User: Which surface of the target does this nanobody cover? The target is the self-incompatibility protein S1-like from Cornus florida.

Target sequence: MNELLLVESIVIARVQVLMINDIPDLTPVTFHCQSQGRDLGVRNVPTNGPVEWYMDIYNTKNEAAYCDLRYRDLHGSLDIYETKRDYRTGRCRNNQCLWSVRKDGLYLYNKKADIYEFQFGWEVNQ

Starting nanobody: DVQLQESGGGLVQAGGSLRLSCAASGSVSDLYSMGWWRQAPGKEREFVARISRSGSTLLADSVKGRFTISIDSAENTLALQMNRLKPEDTAVYYCFARRPGIYWGQGTQVTVSS

Here is the predicted structure of the unmutated complex.
């Protein structure tokens, strides 16, 4: 009987991605995210509202999630999660990527320092 | 972890008042803000009011002038004073607390009869 040893893709982590609209006004932020090839739909998220999903991270793939955000005349397009940047470097510790959407840009929680750190500035539509 | 328990809901006639409370326990020393959302039957949950650590408040347009939000830092108790209640204020009211992440209470029913 031929037996081939195969390295199967296995889930090595389950990562929480959480983004919270921390802009202190009543104008919602529009989120349009795609995660691991799945379109998560368009969400109009009021102040203090969350956008949340989970990603299964495999030993054989570089996983990613991408979001387009809009707030008034401001736009942001970025990789919210990427395995090499966020998992391999420990940037999203304890399998949690906790984002704060603020008036001046997007911040990522650094659990070791216990502080949100600026990551991305809004862009103005030309 | 933060645990939140709402109280003070109930049935009231239009024009009446209610005072909601939300007791916070657990890791509460560094909360960024606390506040209230509500969900009416068949509707999406909507923002009502929030108070920041510095005491800065933000209220939804539909409740400005009628609702007041406050916090007793010594007891970690959030309050929402609701005056001149209308039938459209009928909803389950949820307390929230903002840390890295967000925490929700289980909700308290407010019913305003005409």
């Amino acid at each position: 009987m031929n037996e081939l040893l195969l390295v199967e893709s296995i889930v090595i982590a389950r990562v929480q991605v959480l983004m919270i609209n921390d802009i202190p006004d009543l104008t919602p932020v529009t989120f349009h995210c795609q995660s691991q090839g799945r379109d998560l739909g368009v969400r109009n998220v009021p102040t203090n509202g969350p956008v949340e999903w989970y990603m299964d991270i495999y030993n054989t793939k570089n996983e990613a999630a991408y979001c387009d955000l809009r707030y008034r005349d401001l736009h942001g397009s970025l990789d919210i999660y990427e395995t090499k940047r966020d998992y391999r470097t420990g940037r999203c510790r304890n399998n949690q990527c906790l984002w704060s959407v603020r008036k001046d840009g997007l911040y990522l929680y650094n659990k070791k320092a216990d502080i949100y750190e600026f990551q991305f500035g809004w862009e103005v539509n030309q | 972890d933060v645990q939140l328990q709402e109280s003070g809901g109930g049935l009231v006639q239009a024009g009446g008042s209610l005072r909601l409370s939300c007791a916070a326990s657990g890791s509460v020393s560094d909360l960024y803000s606390m506040g209230w959302w509500r969900q009416a039957p068949g509707k999406e949950r909507e923002f009502v009011a929030r108070i920041s650590r510095s005491g800065s408040t933000l209220l939804a347009d539909s409740v400005k002038g009628r609702f007041t939000i406050s916090i007793d830092s010594a007891e970690n108790t959030l309050a929402l004073q609701m005056n001149r209640l209308k039938p459209e204020d009928t909803a389950v009211y949820y307390c929230f607390a903002r840390r890295p992440g967000i925490y929700w209470g289980q909700g308290t029913q407010v019913t305003v009869s005409s």

Advisor: It covers a patch of strands and neighbouring loops. The target's strands present I20, N48, Y109 and Y116, while its loops supply D22, P24, D25, L26, P46 and T47. Every structure and binding outcome discussed here is computed rather than measured. Numbering runs sequentially along each chain, with no antibody scheme, and residues are the binder's unless I assign them to the target.

User: The first trial is Y32W+G101L. Does it bind better or worse than the start?

Advisor: Far worse, by prediction, with no reliable placement on the target. Originally, Y32 in CDR1 rests against target Y116, and G101 in CDR3 grazes target L18, I20, L98 and Y116. Both mutations add bulk, so crowding is plausible, but neither can be singled out. The start remains the working design.

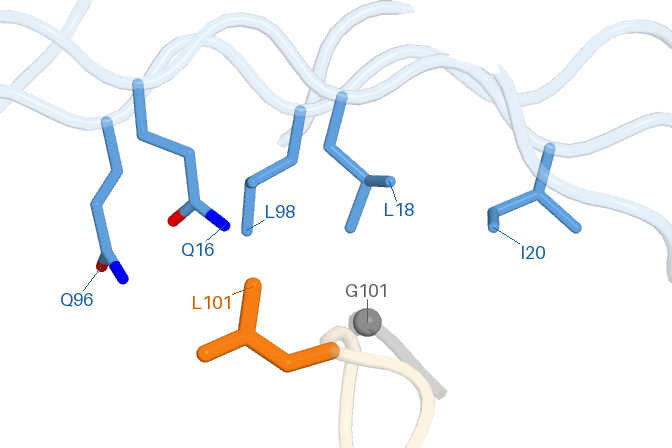
G101L near target L18, I20 and L98, with the old residue gray, the new one orange and target residues blue. Dashes in these pictures mark polar contacts in a single prediction; the text counts only contacts that most of the models share.

User: With Y32F+L58M, is binding tightened or loosened?

Advisor: Loosened, in the model. F32 still meets target Y116, and M58 in CDR2 keeps leucine's contacts with target P24, D25, L26 and T47. The missing hydroxyl or methionine's flexibility might matter, but the contacts don't explain the loss.

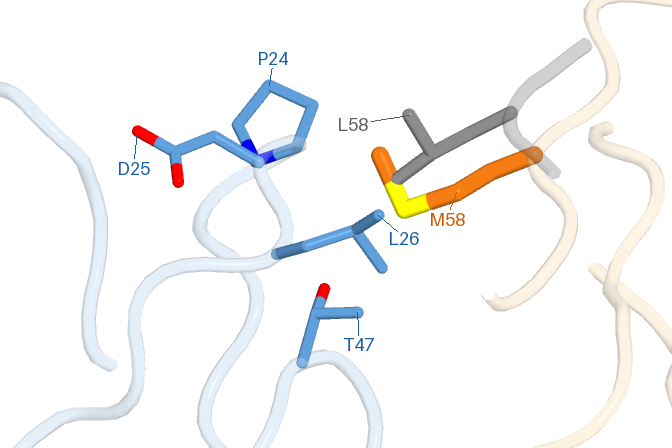
L58M beside target P24, D25, L26 and T47.

User: I only have budget for improvements. Does L58Y+F96Y qualify?

Advisor: It doesn't; predicted binding falls sharply. L58 lies against the target's loops and F96, in CDR3, against target N48, whereas the variant has no dependable pose. Each tyrosine brings a hydroxyl that needs room and a partner, though which mutation does the harm is unclear.

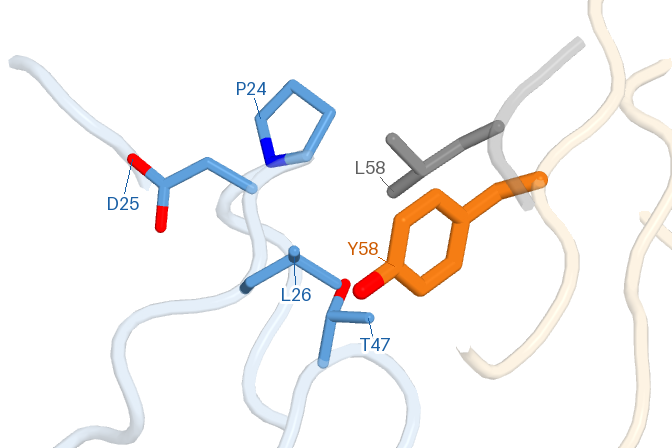
L58Y with target P24, D25, L26 and T47.

User: I'm considering ordering F96T+P100G. Is it better or worse than the working design?

Advisor: Much worse, according to the prediction. The mutations remove the ring touching target N48 and the CDR3 proline touching target Y109 and Y116, and no convincing complex emerges. Glycine may make the loop too flexible, but its effect isn't isolated.

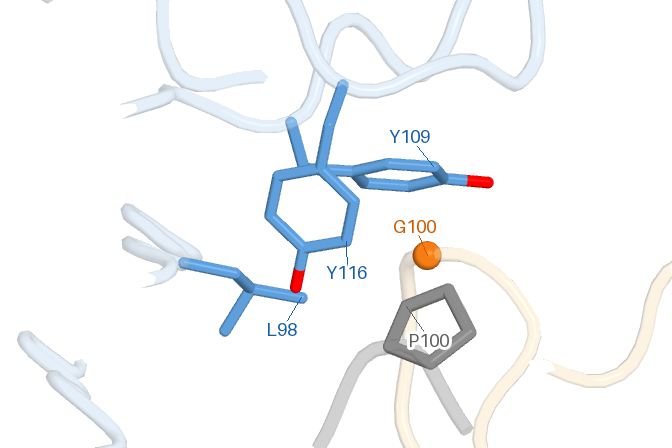
P100G near target L98, Y109 and Y116.

User: Does G101D+I102Q tighten or loosen binding?

Advisor: It loosens modelled binding greatly, leaving the pose uncertain. G101 sits by target L18, I20 and L98, and I102 in CDR3 leans on target I20. Putting a charge and an amide beside these hydrophobic side chains could mean shedding water without compensation.

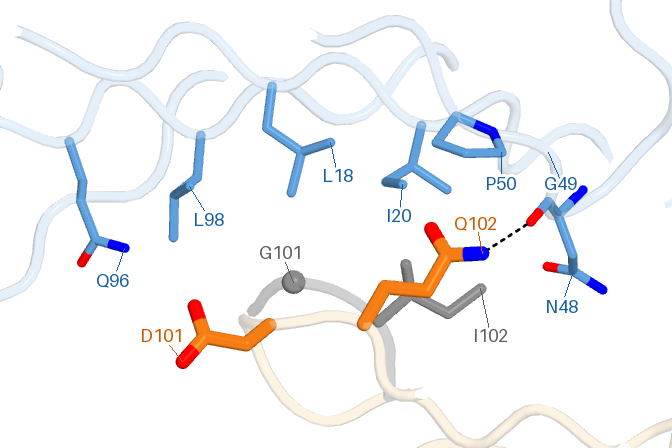
G101D+I102Q among target L18, I20, N48, P50 and L98.

User: Does L58F+F96Y earn a place in my budget?

Advisor: No; expected binding drops steeply. The original residues touch the target's P24 loop and N48, but their replacements can't be placed reliably. Both variants containing F96Y fare badly, which casts suspicion on it, although both also change position 58.

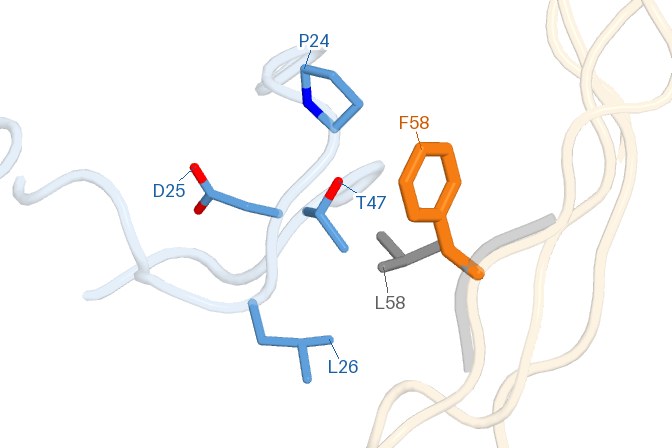
L58F laid onto the working design's pose, beside target P24, D25, L26 and T47.

User: Is L58F+I102L a better or worse binder?

Advisor: A far worse one, as computed. L58 against the target's loops and I102 against target I20 give way to an unresolved interface. Both replacements are hydrophobic, so shape may matter as well as greasiness at one or both sites.

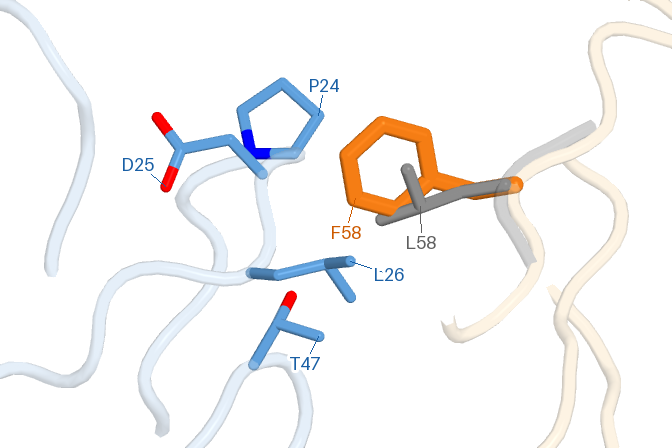
L58F from this pair, overlaid on the working design's pose near target P24, D25, L26 and T47.

User: With R50A+S52Y, is the hold tighter or looser?

Advisor: Tighter, the prediction says, and this becomes the working design. In CDR2, R50 only brushes target P24 and N48, and S52 has no steady contact. After mutation, A50 still brushes target N48, while Y52 lies against target P24 and hydrogen-bonds to target N48. Tyrosine suits this spot, offering a ring for proline and a hydroxyl for an amide, and alanine may give it room. Hydrogen bonds also appear from S33 to target N48 and from the P100 backbone to target Y116.

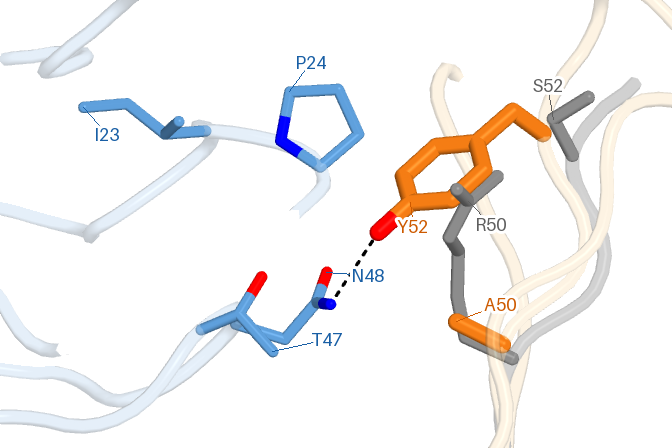
R50A+S52Y beside target I23, P24, T47 and N48.

User: Does L31F+S33V qualify as an improvement?

Advisor: It qualifies; predicted binding goes up, and both CDR1 mutations join the working design. Position 31 has no steady target contact before or after, while V33 trades serine's hydrogen bond to target N48 for a light touch. These contacts don't account for the gain.

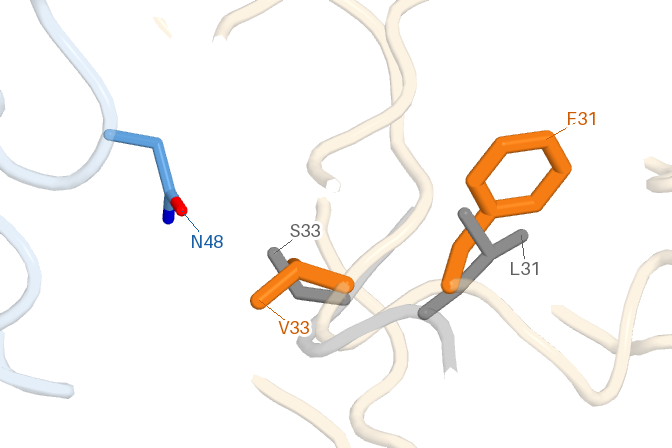
L31F+S33V with target N48.

User: Would Y32A+L58R be a better or worse variant to order?

Advisor: Far worse; modelled binding drops and no credible pose remains. Alanine removes the ring that meets target Y116, and arginine puts a long, charged chain where leucine fits against target P24 and L26. Either could disrupt the packing.

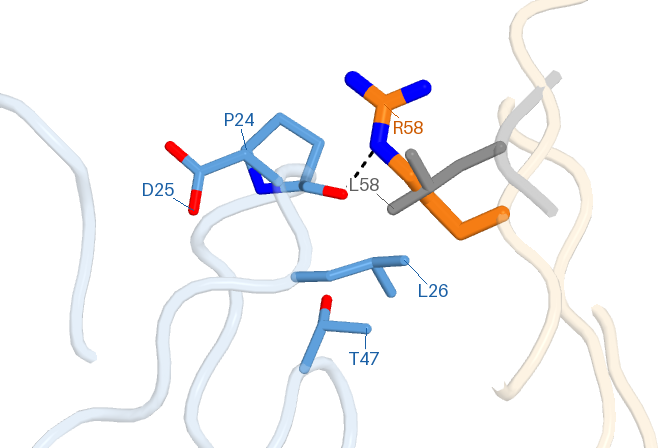
L58R near target P24, D25, L26 and T47.

User: Is binding tightened or loosened by F96W+R98I?

Advisor: Greatly loosened in the prediction, which finds no settled arrangement. R98 in CDR3 rests on target I20, forms a salt bridge with target D22 and hydrogen-bonds to target Y116. Isoleucine's side chain can make neither polar interaction, a plausible cost, though tryptophan might also crowd target N48.

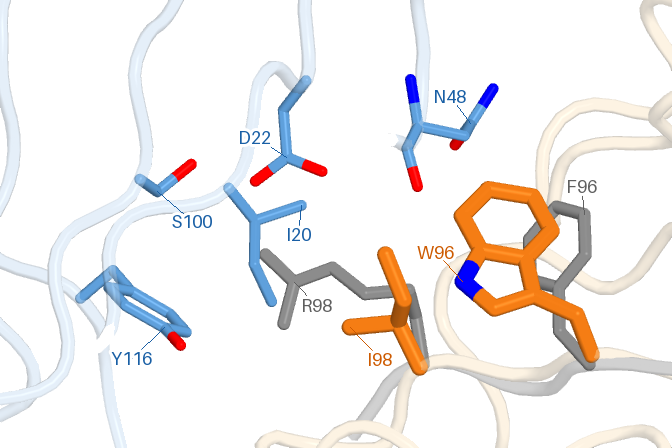
F96W+R98I laid onto the working design's pose, with target I20, D22, N48 and Y116.

User: Does Y52H+R98H make the cut?

Advisor: It doesn't; computed binding falls a long way, and the histidines' contacts can't be assigned. Histidine is shorter than either original residue and mostly neutral. It may fail to reach target N48 from position 52, or to replace the salt bridge to target D22 from position 98.

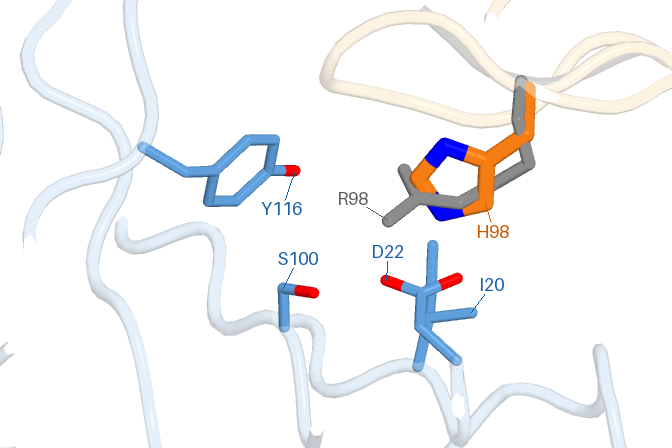
R98H overlaid on the working design's pose, near target I20, D22, S100 and Y116.

User: How about F96S+P100A: better or worse?

Advisor: Better; predicted binding improves, making this the working design. S96 gives up phenylalanine's contact with target N48. A100 loses target L98 but keeps target Y109 and the backbone hydrogen bond to target Y116.

Elsewhere, V33 settles against target N48 and R98 against target Y116, while F47 loses target N48, L58 loses target T47, and R99 loses a salt bridge to target D114. The smaller residues may let the interface seat differently, but the contacts alone don't explain the gain.

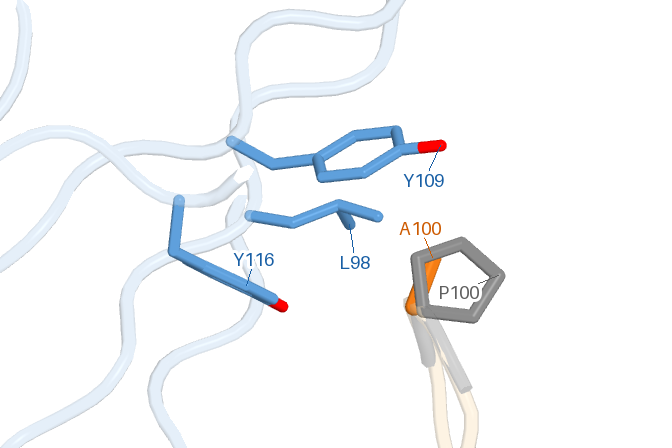
P100A beside target L98, Y109 and Y116.

User: With L59M+I102M, does binding tighten or loosen?

Advisor: Seemingly neither, in the model, so the working design stays. Position 59 in CDR2 only grazes target L26 either way, and M102 keeps the contact with target I20, as another hydrophobic chain might. L58 regains target T47 without evident benefit.

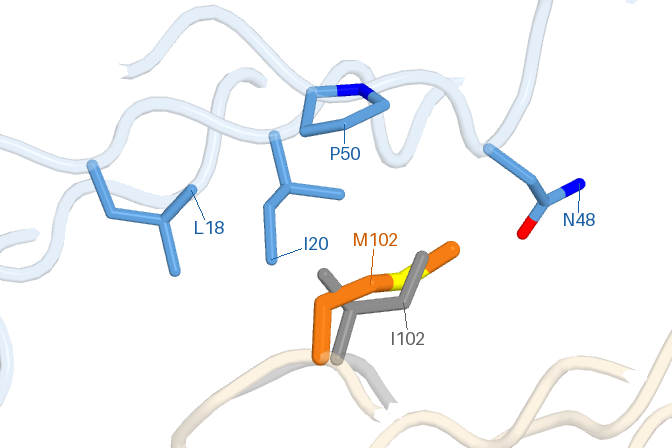
I102M near target L18, I20, N48 and P50.

User: Is A50T+A100W worth funding?

Advisor: No; expected binding goes down. T50 gains a hydrogen bond to target N48 as Y52 loses its own, suggesting competition for that amide. W100 keeps alanine's contacts and adds packing against target D114 and Y116, while F47 gains target P46 and I102 gains target P50. Broader contact need not mean a better fit.

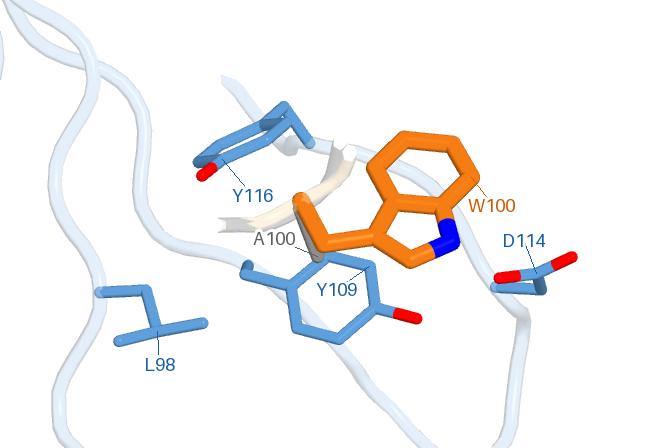
A100W with target L98, Y109, D114 and Y116.

User: Does Y32K+Y52T bind better or worse than the working design?

Advisor: Far worse, by prediction. K32 loses tyrosine's contact with target Y116 and puts a positive charge near target R102, where repulsion is likely. T52 holds neither target P24 nor target N48, and R98 stops resting on target Y116. Both tyrosines may matter, but their shares can't be separated.

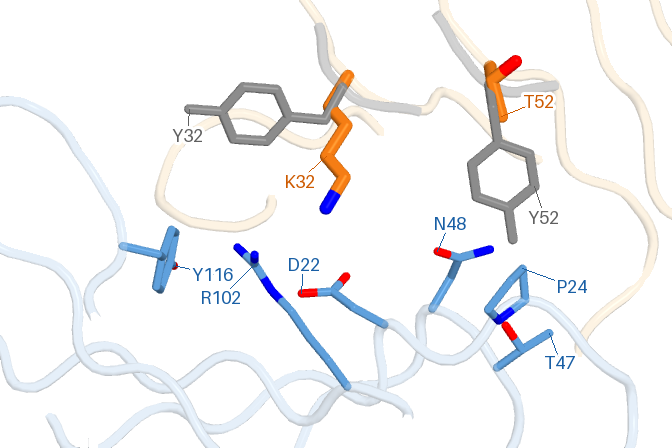
Y32K+Y52T among target P24, N48, R102 and Y116.

User: Tighter or looser with R98F+I102Q?

Advisor: Looser, as modelled. F98 touches target I20, D22, S100 and Y116 but lacks arginine's salt bridge and hydrogen bond. Q102 keeps target I20, adds target P50 and hydrogen-bonds to the backbone of target N48. Among other shifts, Y52's hydrogen bond moves to target T47, and A100 loses its bond to target Y116. The new contacts apparently don't repay those losses.

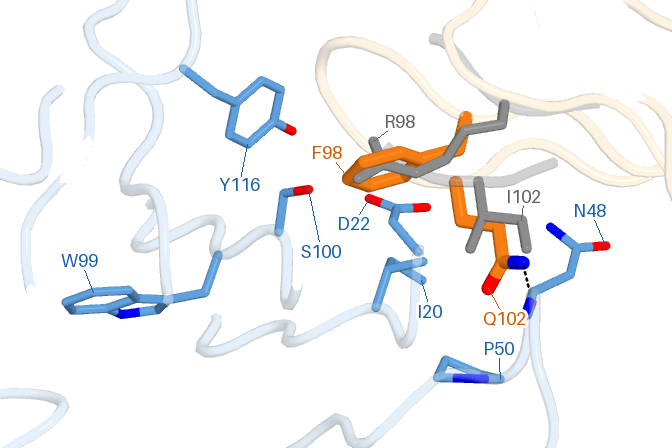
R98F+I102Q with target I20, D22, N48, P50, S100 and Y116.

User: Does V33P+L58F qualify for my budget?

Advisor: It doesn't; predicted binding is about flat, so the working design stands. P33 only skims target D22 and N48, while F58 keeps leucine's contacts and adds target T47. W37 gains a hydrogen bond to target N48 as Y52 loses one, so gains and losses may cancel. Phenylalanine can evidently fit at 58 here, and its earlier poor showings may reflect the accompanying mutations or the different background.

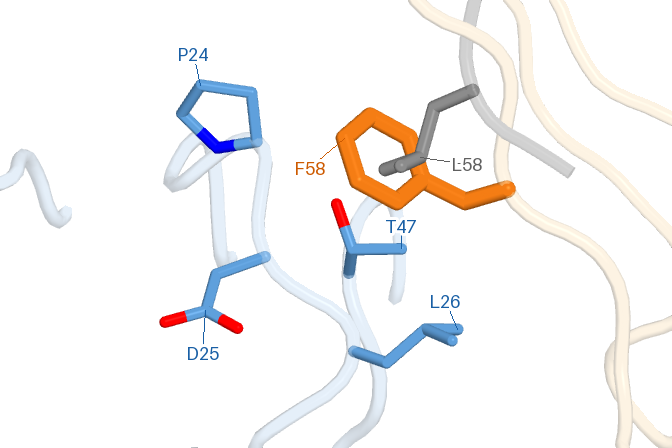
L58F beside target P24, D25, L26 and T47.

User: Would A50R+Y52S bind better or worse?

Advisor: Worse; computed binding drops. Restoring the starting residues removes tyrosine's packing against target P24 and its hydrogen bond to target N48, while R50 merely brushes target P24 and T47. This supports keeping A50 and Y52 together, without separating their contributions.

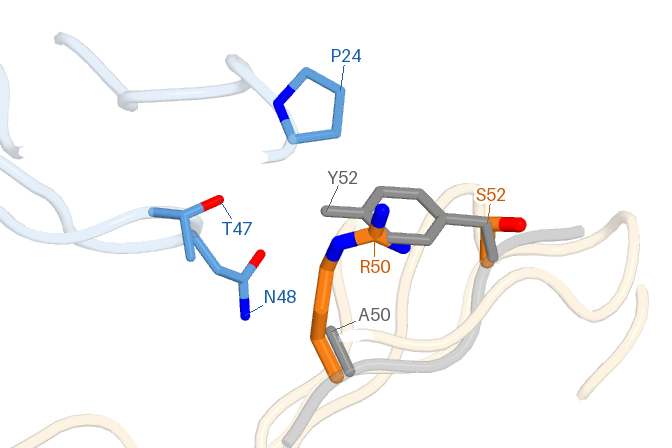
A50R+Y52S near target P24, T47 and N48.

User: Which design comes out best overall?

Advisor: The one carrying L31F+S33V+R50A+S52Y+F96S+P100A. It is predicted to bind far better than the start, with a confidently modelled interface.

Final sequence: DVQLQESGGGLVQAGGSLRLSCAASGSVSDFYVMGWWRQAPGKEREFVAAIYRSGSTLLADSVKGRFTISIDSAENTLALQMNRLKPEDTAVYYCSARRAGIYWGQGTQVTVSS

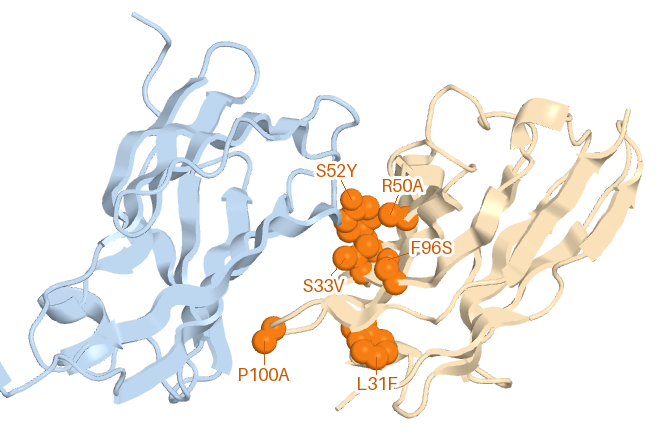
The whole final complex, with the target pale blue, the binder pale orange and side chains that differ from the start as orange spheres.

User: What does this target want from a binder?

Advisor: The predictions favor arginine at 98, pairing with target D22 and contacting target I20 and Y116. They favor tyrosine at 32 against target Y116, and tyrosine at 52 against target P24 and N48, accompanied by a small A50.

Hydrophobic residues carry much of the rest: V33 on target N48, L58 on the target's P24 loop, and I102 on target I20. Phenylalanine at 58 and methionine at 102 appear tolerable in some combinations. In the framework, W37 covers target P46, N48 and G49, F47 covers target L26 and T47, and W104 meets target P50, though no trial tests them. Small S96 and A100 are favored as a pair, with the latter's backbone bonding to target Y116.

The predictions argue against losing R98 or either of those tyrosines, adding bulk or charge at 101, placing a positive charge at 32 or 58, and putting tyrosine or tryptophan at 96. Because every trial changes two residues, each preference for a single position remains an inference.